Designing a nanobody against a helix-turn-helix transcriptional regulator

The starting design was a 126-residue nanobody that met its target through the CDR3 loop. The target was a helix-turn-helix transcriptional regulator from Alphaproteobacteria, possibly a single domain of it. All structures were predicted and all outcomes computed from their interfaces, not measured.

Target sequence: MSLDTEGVTITAGQMKAARALLGMSGEGLAKLSGVSLVTIRRAESARGLAGMMRANADAIRRALNAAGIGFIPENGGGAGVRLRKPGEQH

Starting design: QVQLVESGGGLVQAGDSLRLSCAASGRTSDIYAMAWFRQAPGKEREFVAAIRWSSGSTYYADSVRGRFTISKDNAKNTVNLRMNSLKSEDTAIYYCAASDINFRGPPGIEVLYLYWGQGTQVTVSS

Backbone model:
Amino acid sequence: MSLDTEGVTITAGQMKAARALLGMSGEGLAKLSGVSLVTIRRAESARGLAGMMRANADAIRRALNAAGIGFIPENGGGAGVRLRKPGEQH
Amino acid sequence: QVQLVESGGGLVQAGDSLRLSCAASGRTSDIYAMAWFRQAPGKEREFVAAIRWSSGSTYYADSVRGRFTISKDNAKNTVNLRMNSLKSEDTAIYYCAASDINFRGPPGIEVLYLYWGQGTQVTVSS
Repeated sequence: MSLDTEGVTITAGQMKAARALLGMSGEGLAKLSGVSLVTIRRAESARGLAGMMRANADAIRRALNAAGIGFIPENGGGAGVRLRKPGEQH
Repeated sequence: QVQLVESGGGLVQAGDSLRLSCAASGRTSDIYAMAWFRQAPGKEREFVAAIRWSSGSTYYADSVRGRFTISKDNAKNTVNLRMNSLKSEDTAIYYCAASDINFRGPPGIEVLYLYWGQGTQVTVSS
């Protein structure tokens, strides 16, 4: 129960999966979200998002969403993520 | 920490060609990709073309594929956009952008670009 203690709308699993889909490093997410790399590493650790400020969780979610991640809420199946719309390619 | 300066914009006629250049300075060793975006009056800014710095792989919006070519010059830390067969709908302010975010996904996503030039006007008359 380390994932959501105050209505945080992103899980550690969603963060890791989203970064993997984007091929984005933790450092990249820190730059994109404005949240420190230490905070991101802590959130993706076994402790998860426990004790994370809502503003940081929201910033991470917004950054990943802006980069193309769709968040799938828990609604009978586990929470998940997907790429919403791939960008243009050759 | 990265400064971008565009040049080469101007007024041309439909069917003409134009070459835009963008010089990067500052902490350029951290650049993973450079791109061109454009914004026409009354429209949202849209992706035009991008190049990954290390591999040289190029990416184009469908509206410009086959007409525009993005290229880079590593020695000068510049990226160029050669625009052929220009149309009136290419009229826009063209912005150079750079990303220092390590990512493998499509490089046409605007939020990935943290550094921007001031833009150069391209006007295509009929």

Numbering runs sequentially along each chain, not by an antibody scheme. Binder I101 lay against target M24, G28, K31 and L32, and its neighbour D100 formed a salt bridge with target K31. Backbone hydrogen bonds joined binder N102 to target S25, and binder R104 and G105 to target L22. Further along, binder P106 touched target G87, I109 met target A67, V111 met target L32 and A66, and L112 also reached target L32.

1. With V111L in the binder, predicted affinity for the target fell. The valine had rested against target L32 and A66, whereas the mutant could not be placed reliably on the target. Leucine branches further from the backbone and may have fitted poorly between these helical residues. The starting design remained the running best.

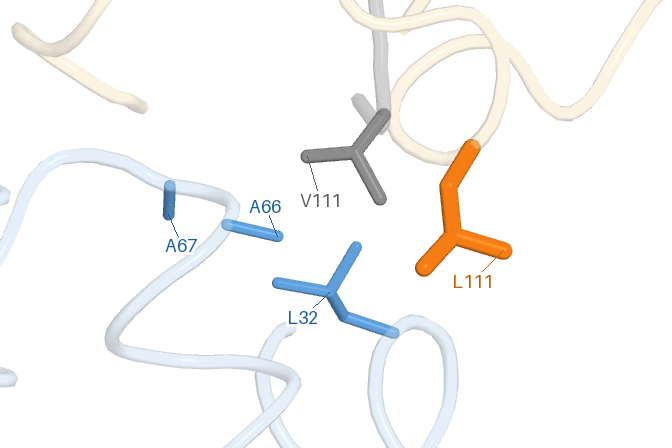
V111L beside target L32, A66 and A67, with the old side chain gray, the new one orange and target residues blue. Only one of the repeated predictions is pictured each time, with dashes for its possible hydrogen bonds; the text follows the consensus of the predictions, so the two can differ.

2. What S57T and G105L produced was essentially unaltered predicted binding. Position 57, in CDR2, had no steady target contact either way. L105 leaned on target L22 and L83, but the backbone bonds from position 105 to target L22 and from N102 to target S25 disappeared. Gains and losses may have cancelled, and neither mutation was kept.

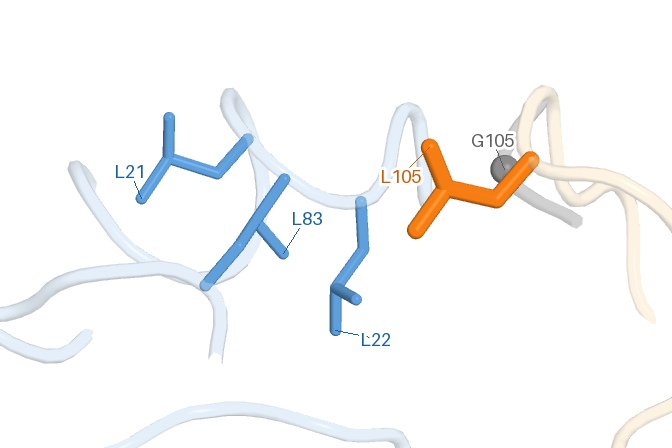
G105L with target L21, L22 and L83.

3. Once I109W was made, the modelled interaction was greatly strengthened. Isoleucine had reached only target A67, while tryptophan also covered G68, R84, K85 and P86. Binder P106 settled against target L83 as well. The broad indole ring probably suited this largely loop-built surface, where even arginine and lysine offer nonpolar stems. This became the running best.

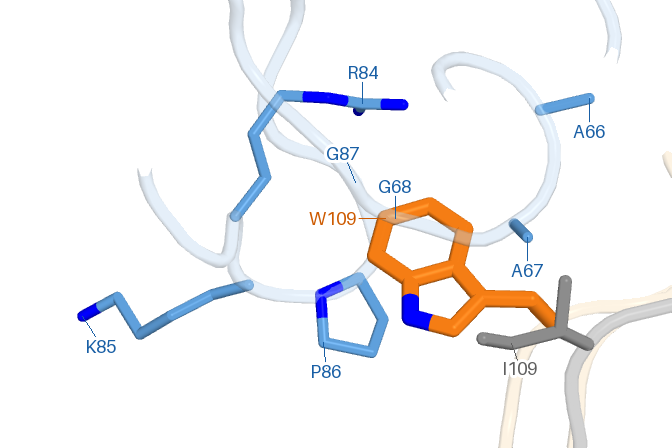
I109W with target A66 to G68 and R84 to G87.

4. The bottom line on R104S was improved predicted binding. Serine kept the backbone bonds to target L22 and G23, giving up only arginine's packing against G23. The contacts did not explain the gain, though a long, charged side chain may have been a burden here. R104S was carried forward.

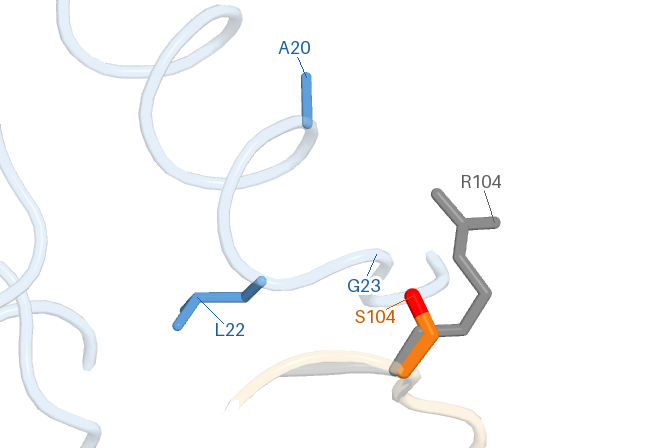
R104S with target A20, L22 and G23.

5. When the binder carried R52F and L114N, its computed affinity rose. Position 52, in CDR2, made no steady target contact before or after. L114 had touched target K31, which N114 no longer did, and binder N102 gained packing against target S25. Neither mutation could be credited alone, and both entered the running best.

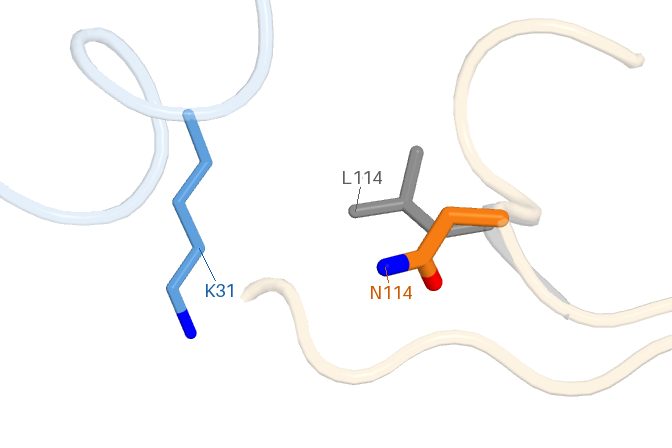
L114N with target K31.

6. What N102T produced was weaker predicted binding. Threonine retained the backbone bond to target S25 but lost the packing against it, and binder D100 lost its backbone hydrogen bond to target K31. A side chain branching close to the backbone may have shifted this stretch of the loop. N102 stayed.

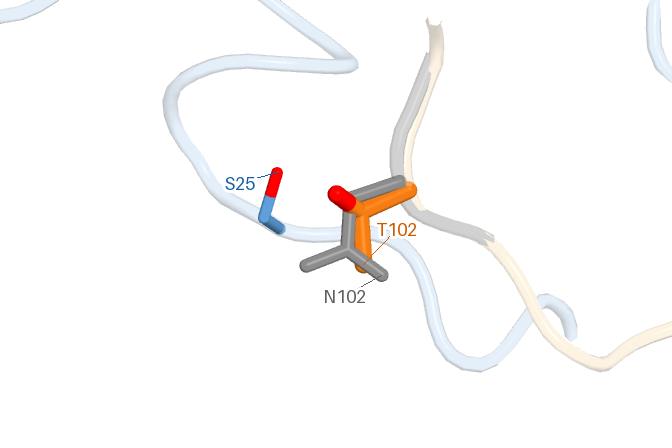
N102T with target S25.

7. Once I101F and S104L were made, the modelled interaction was severely undermined. I101 had nestled among target M24, G28, K31 and L32, and S104 had bonded to the target backbone, but the mutant had no dependable binding position. The phenyl ring may have been too bulky, although the pairing left the cause open. Both were discarded.

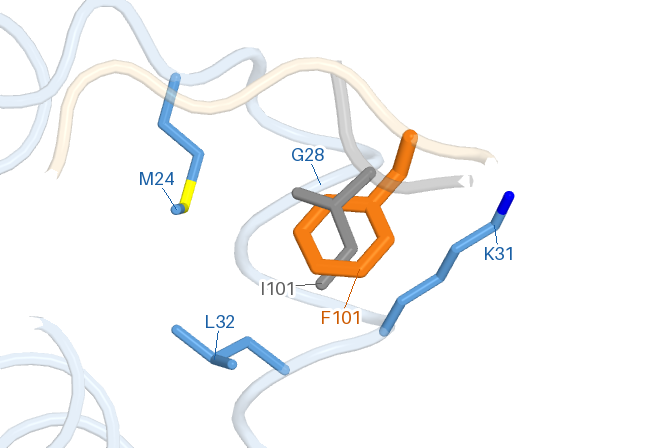
I101F laid onto the earlier design's pose, with target M24, G28, K31 and L32.

8. The bottom line on F103R with W109I was much poorer predicted binding. Arginine still touched target M24, as phenylalanine had. Isoleucine, however, surrendered target G68, R84, K85 and P86, and binder P106 left target L83. New contacts from binder L112 to target L32 and A67 did not compensate. Round 3 suggested that losing the indole mattered, though F103R may have contributed. Neither was kept.

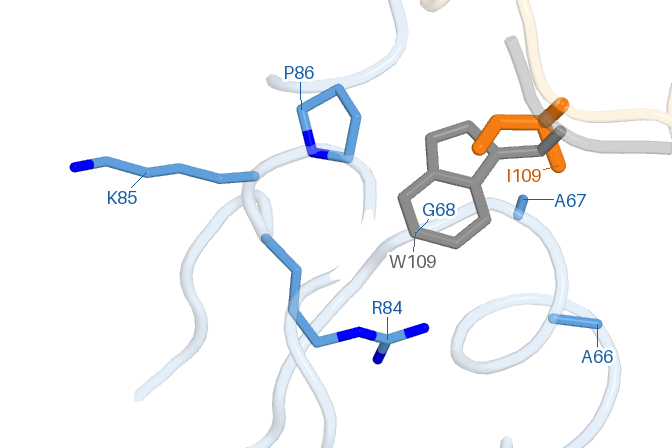
W109I with target A66 to G68 and R84 to P86.

9. With G105S in the binder, expected affinity fell. Both residues made the backbone bond to target L22, so the contacts offered no explanation. Glycine was retained, although the tolerance of leucine in round 2 argued against a simple lack of room.

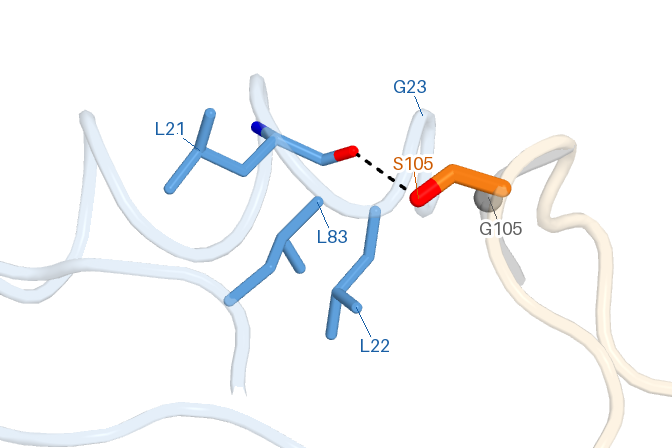
G105S with target L21, L22, G23 and L83.

10. What N102D and S104L produced was weaker modelled binding. Aspartate replaced the backbone-to-backbone bond with other hydrogen bonds to target S25 and G28. Leucine kept the bond to target L22 but lost that to G23, and binder F103 came away from target M24. The new polar contacts apparently did not repay the disturbed backbone pairing, and both mutations were dropped.

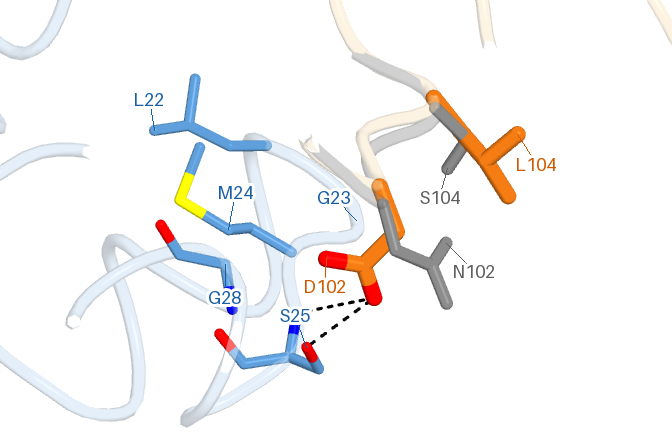
N102D and S104L with target L22 to S25 and G28.

11. Once V111I was made, the predicted interaction was preserved much as in the running best. Isoleucine kept target L32, A66 and A67 and added A63, without evident benefit. Since it is the same size as leucine, the loss in round 1 probably reflected shape more than bulk. Valine stayed.

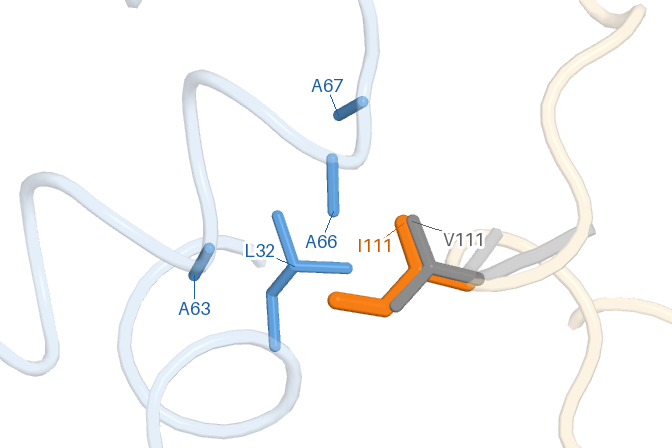
V111I with target L32, A63, A66 and A67.

12. The bottom line on I101N was far poorer predicted binding. Isoleucine had covered target M24, G28, K31 and L32, while asparagine yielded no trustworthy complex. This single mutation isolated the importance of position 101, where a polar amide presumably matched the largely nonpolar patch badly. I101 was retained.

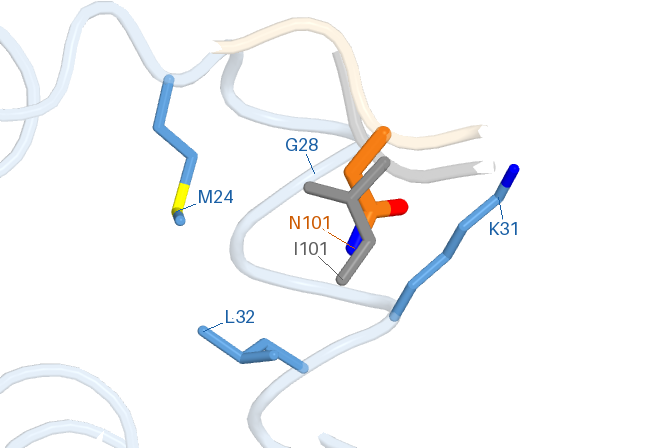
I101N with target M24, G28, K31 and L32.

13. When the binder carried V111A, its computed affinity held about steady. Alanine touched only target A66, relinquishing L32 and A67, but binder L112 picked up contact with target A67. That neighbour may have made up for the smaller side chain. The running best was unchanged.

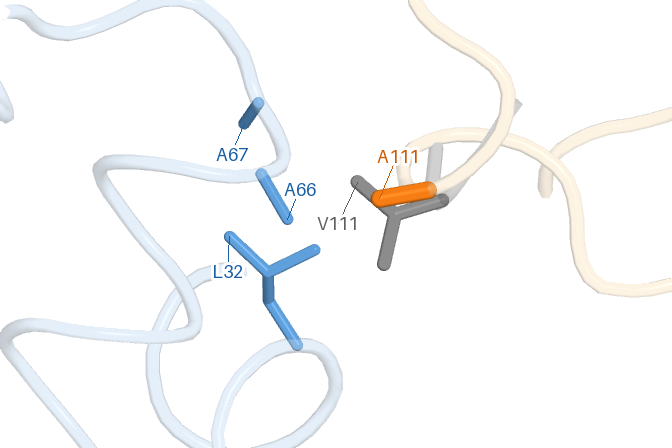
V111A with target L32, A66 and A67.

14. What F103L and S104G produced was much weaker predicted binding. Leucine kept target M24 and added L22, and glycine preserved the backbone bonds to target L22 and G23, so the contacts did not account for the loss. Removing the aromatic ring or loosening the loop with glycine could have been responsible. Neither was adopted.

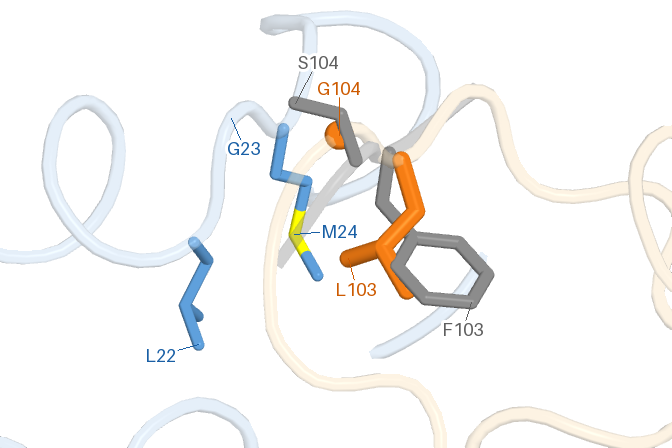
F103L and S104G with target L22, G23 and M24.

15. Once D100W and W109F were made, the modelled interaction was roughly preserved. W100 traded the salt bridge for packing against target K31 and kept its backbone hydrogen bond. F109 covered the same target residues as tryptophan, and binder L112 gained target A67. A smaller aromatic ring seemed adequate at 109, though the two mutations could have offset each other. The running best stood.

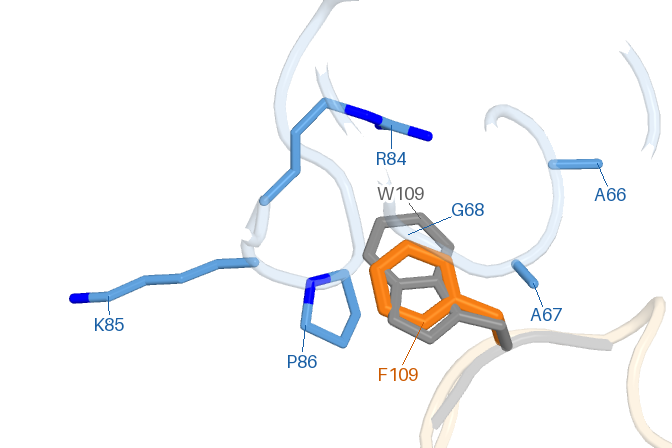
W109F with target A66 to G68 and R84 to P86.

16. The bottom line on F103Y with W109Q was far poorer computed binding. Tyrosine added contact with target L22 and a hydrogen bond to the backbone of target A67. Glutamine held target A67 and G68 but lost R84, K85 and P86, while binder I101 lost target M24. The result fitted a need for a ring at 109 without isolating it. Both were set aside.

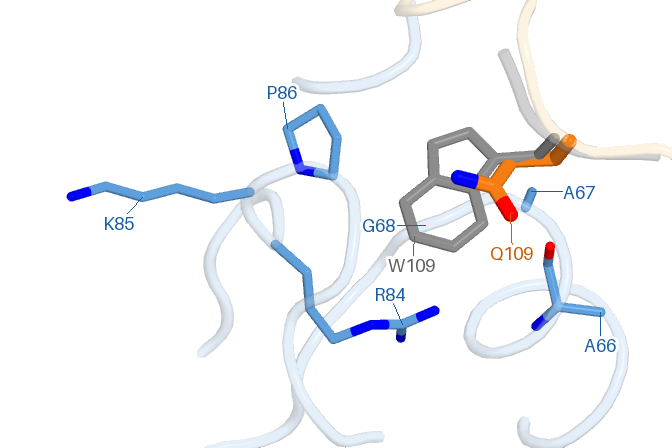
W109Q with target A66 to G68 and R84 to P86.

17. With L112K in the binder, predicted affinity fell sharply. Leucine had only grazed target M24 and A67, yet the lysine variant found no convincing placement. A charge may have been unwelcome beside these nonpolar residues, or leucine may have supported the shape of CDR3 itself. L112 stayed.

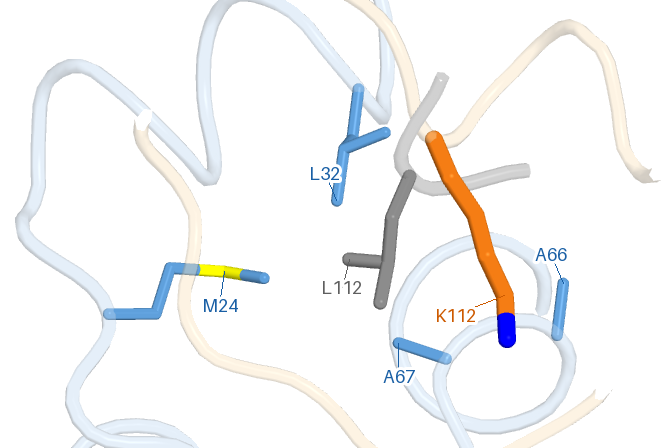
L112K with target M24, L32, A66 and A67.

18. What G108Y produced was practically unaltered predicted binding. Glycine had scarcely reached target P86, whereas tyrosine rested against it, and binder W109 gained a hydrogen bond to the backbone of target A67. There was evidently room for a ring, but the added contacts brought no clear advantage, and it was not kept.

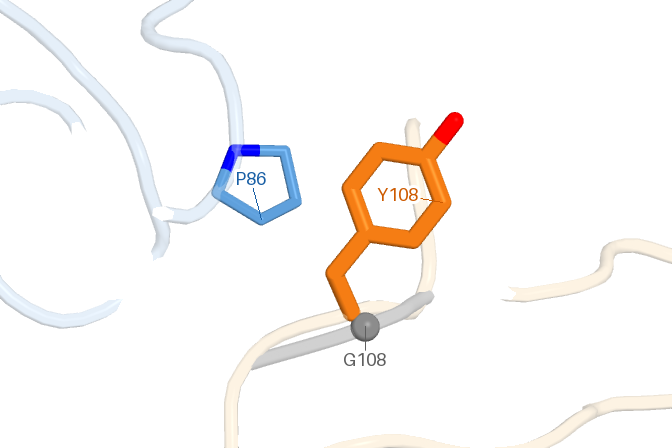
G108Y with target P86.

19. Once L112S was made, the modelled interaction was badly undermined. Leucine's light contact with target M24 and A67 gave way to a complex that could not be predicted with confidence. Serine is small and neutral, so charge or length alone could not explain both this and round 17. Losing leucine's hydrophobic support, perhaps within the loop, was the likelier common cause. The mutation was rejected.

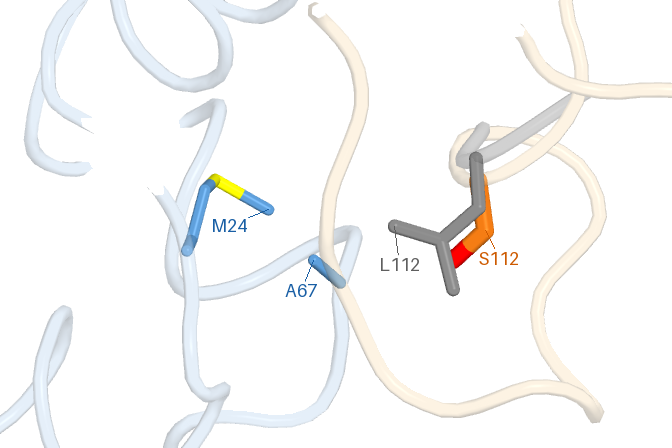
L112S laid onto the earlier design's pose, with target M24 and A67.

The best design overall emerged from round 5 and carried R52F, R104S, I109W and L114N. It had a confidently modelled interface and was predicted to bind far better than the start.

Final design: QVQLVESGGGLVQAGDSLRLSCAASGRTSDIYAMAWFRQAPGKEREFVAAIFWSSGSTYYADSVRGRFTISKDNAKNTVNLRMNSLKSEDTAIYYCAASDINFSGPPGWEVLYNYWGQGTQVTVSS

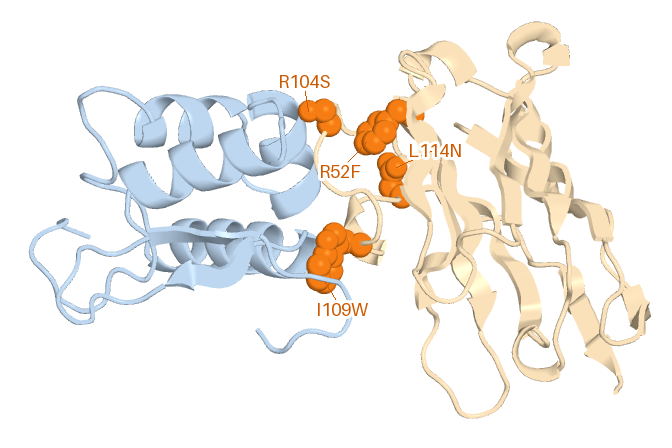
The whole final complex, with the target pale blue, the binder pale orange and side chains that differ from the start as orange spheres.

Against this target, the predictions favored a CDR3 with two hydrophobic anchors. One was isoleucine at 101, set against target M24, G28, K31 and L32. The other was an aromatic ring at 109, tryptophan or possibly phenylalanine, spanning target A67, G68 and R84 to P86. Between them, binder N102, S104 and G105 paired with the backbone of target L22, G23 and S25, while F103 lay on target M24. Every variant that replaced F103 fared much worse, though always alongside another mutation. Leucine at 112 was strongly preferred despite its slight direct contact.

The predictions argued against polar residues at binder positions 101 and 112, giving up the ring at 109, threonine at 102, serine at 105 and leucine at 111. They tolerated alanine or isoleucine at 111 and tyrosine at 108. Above all, they favored keeping the anchors and the backbone pairing intact over simply adding contacts.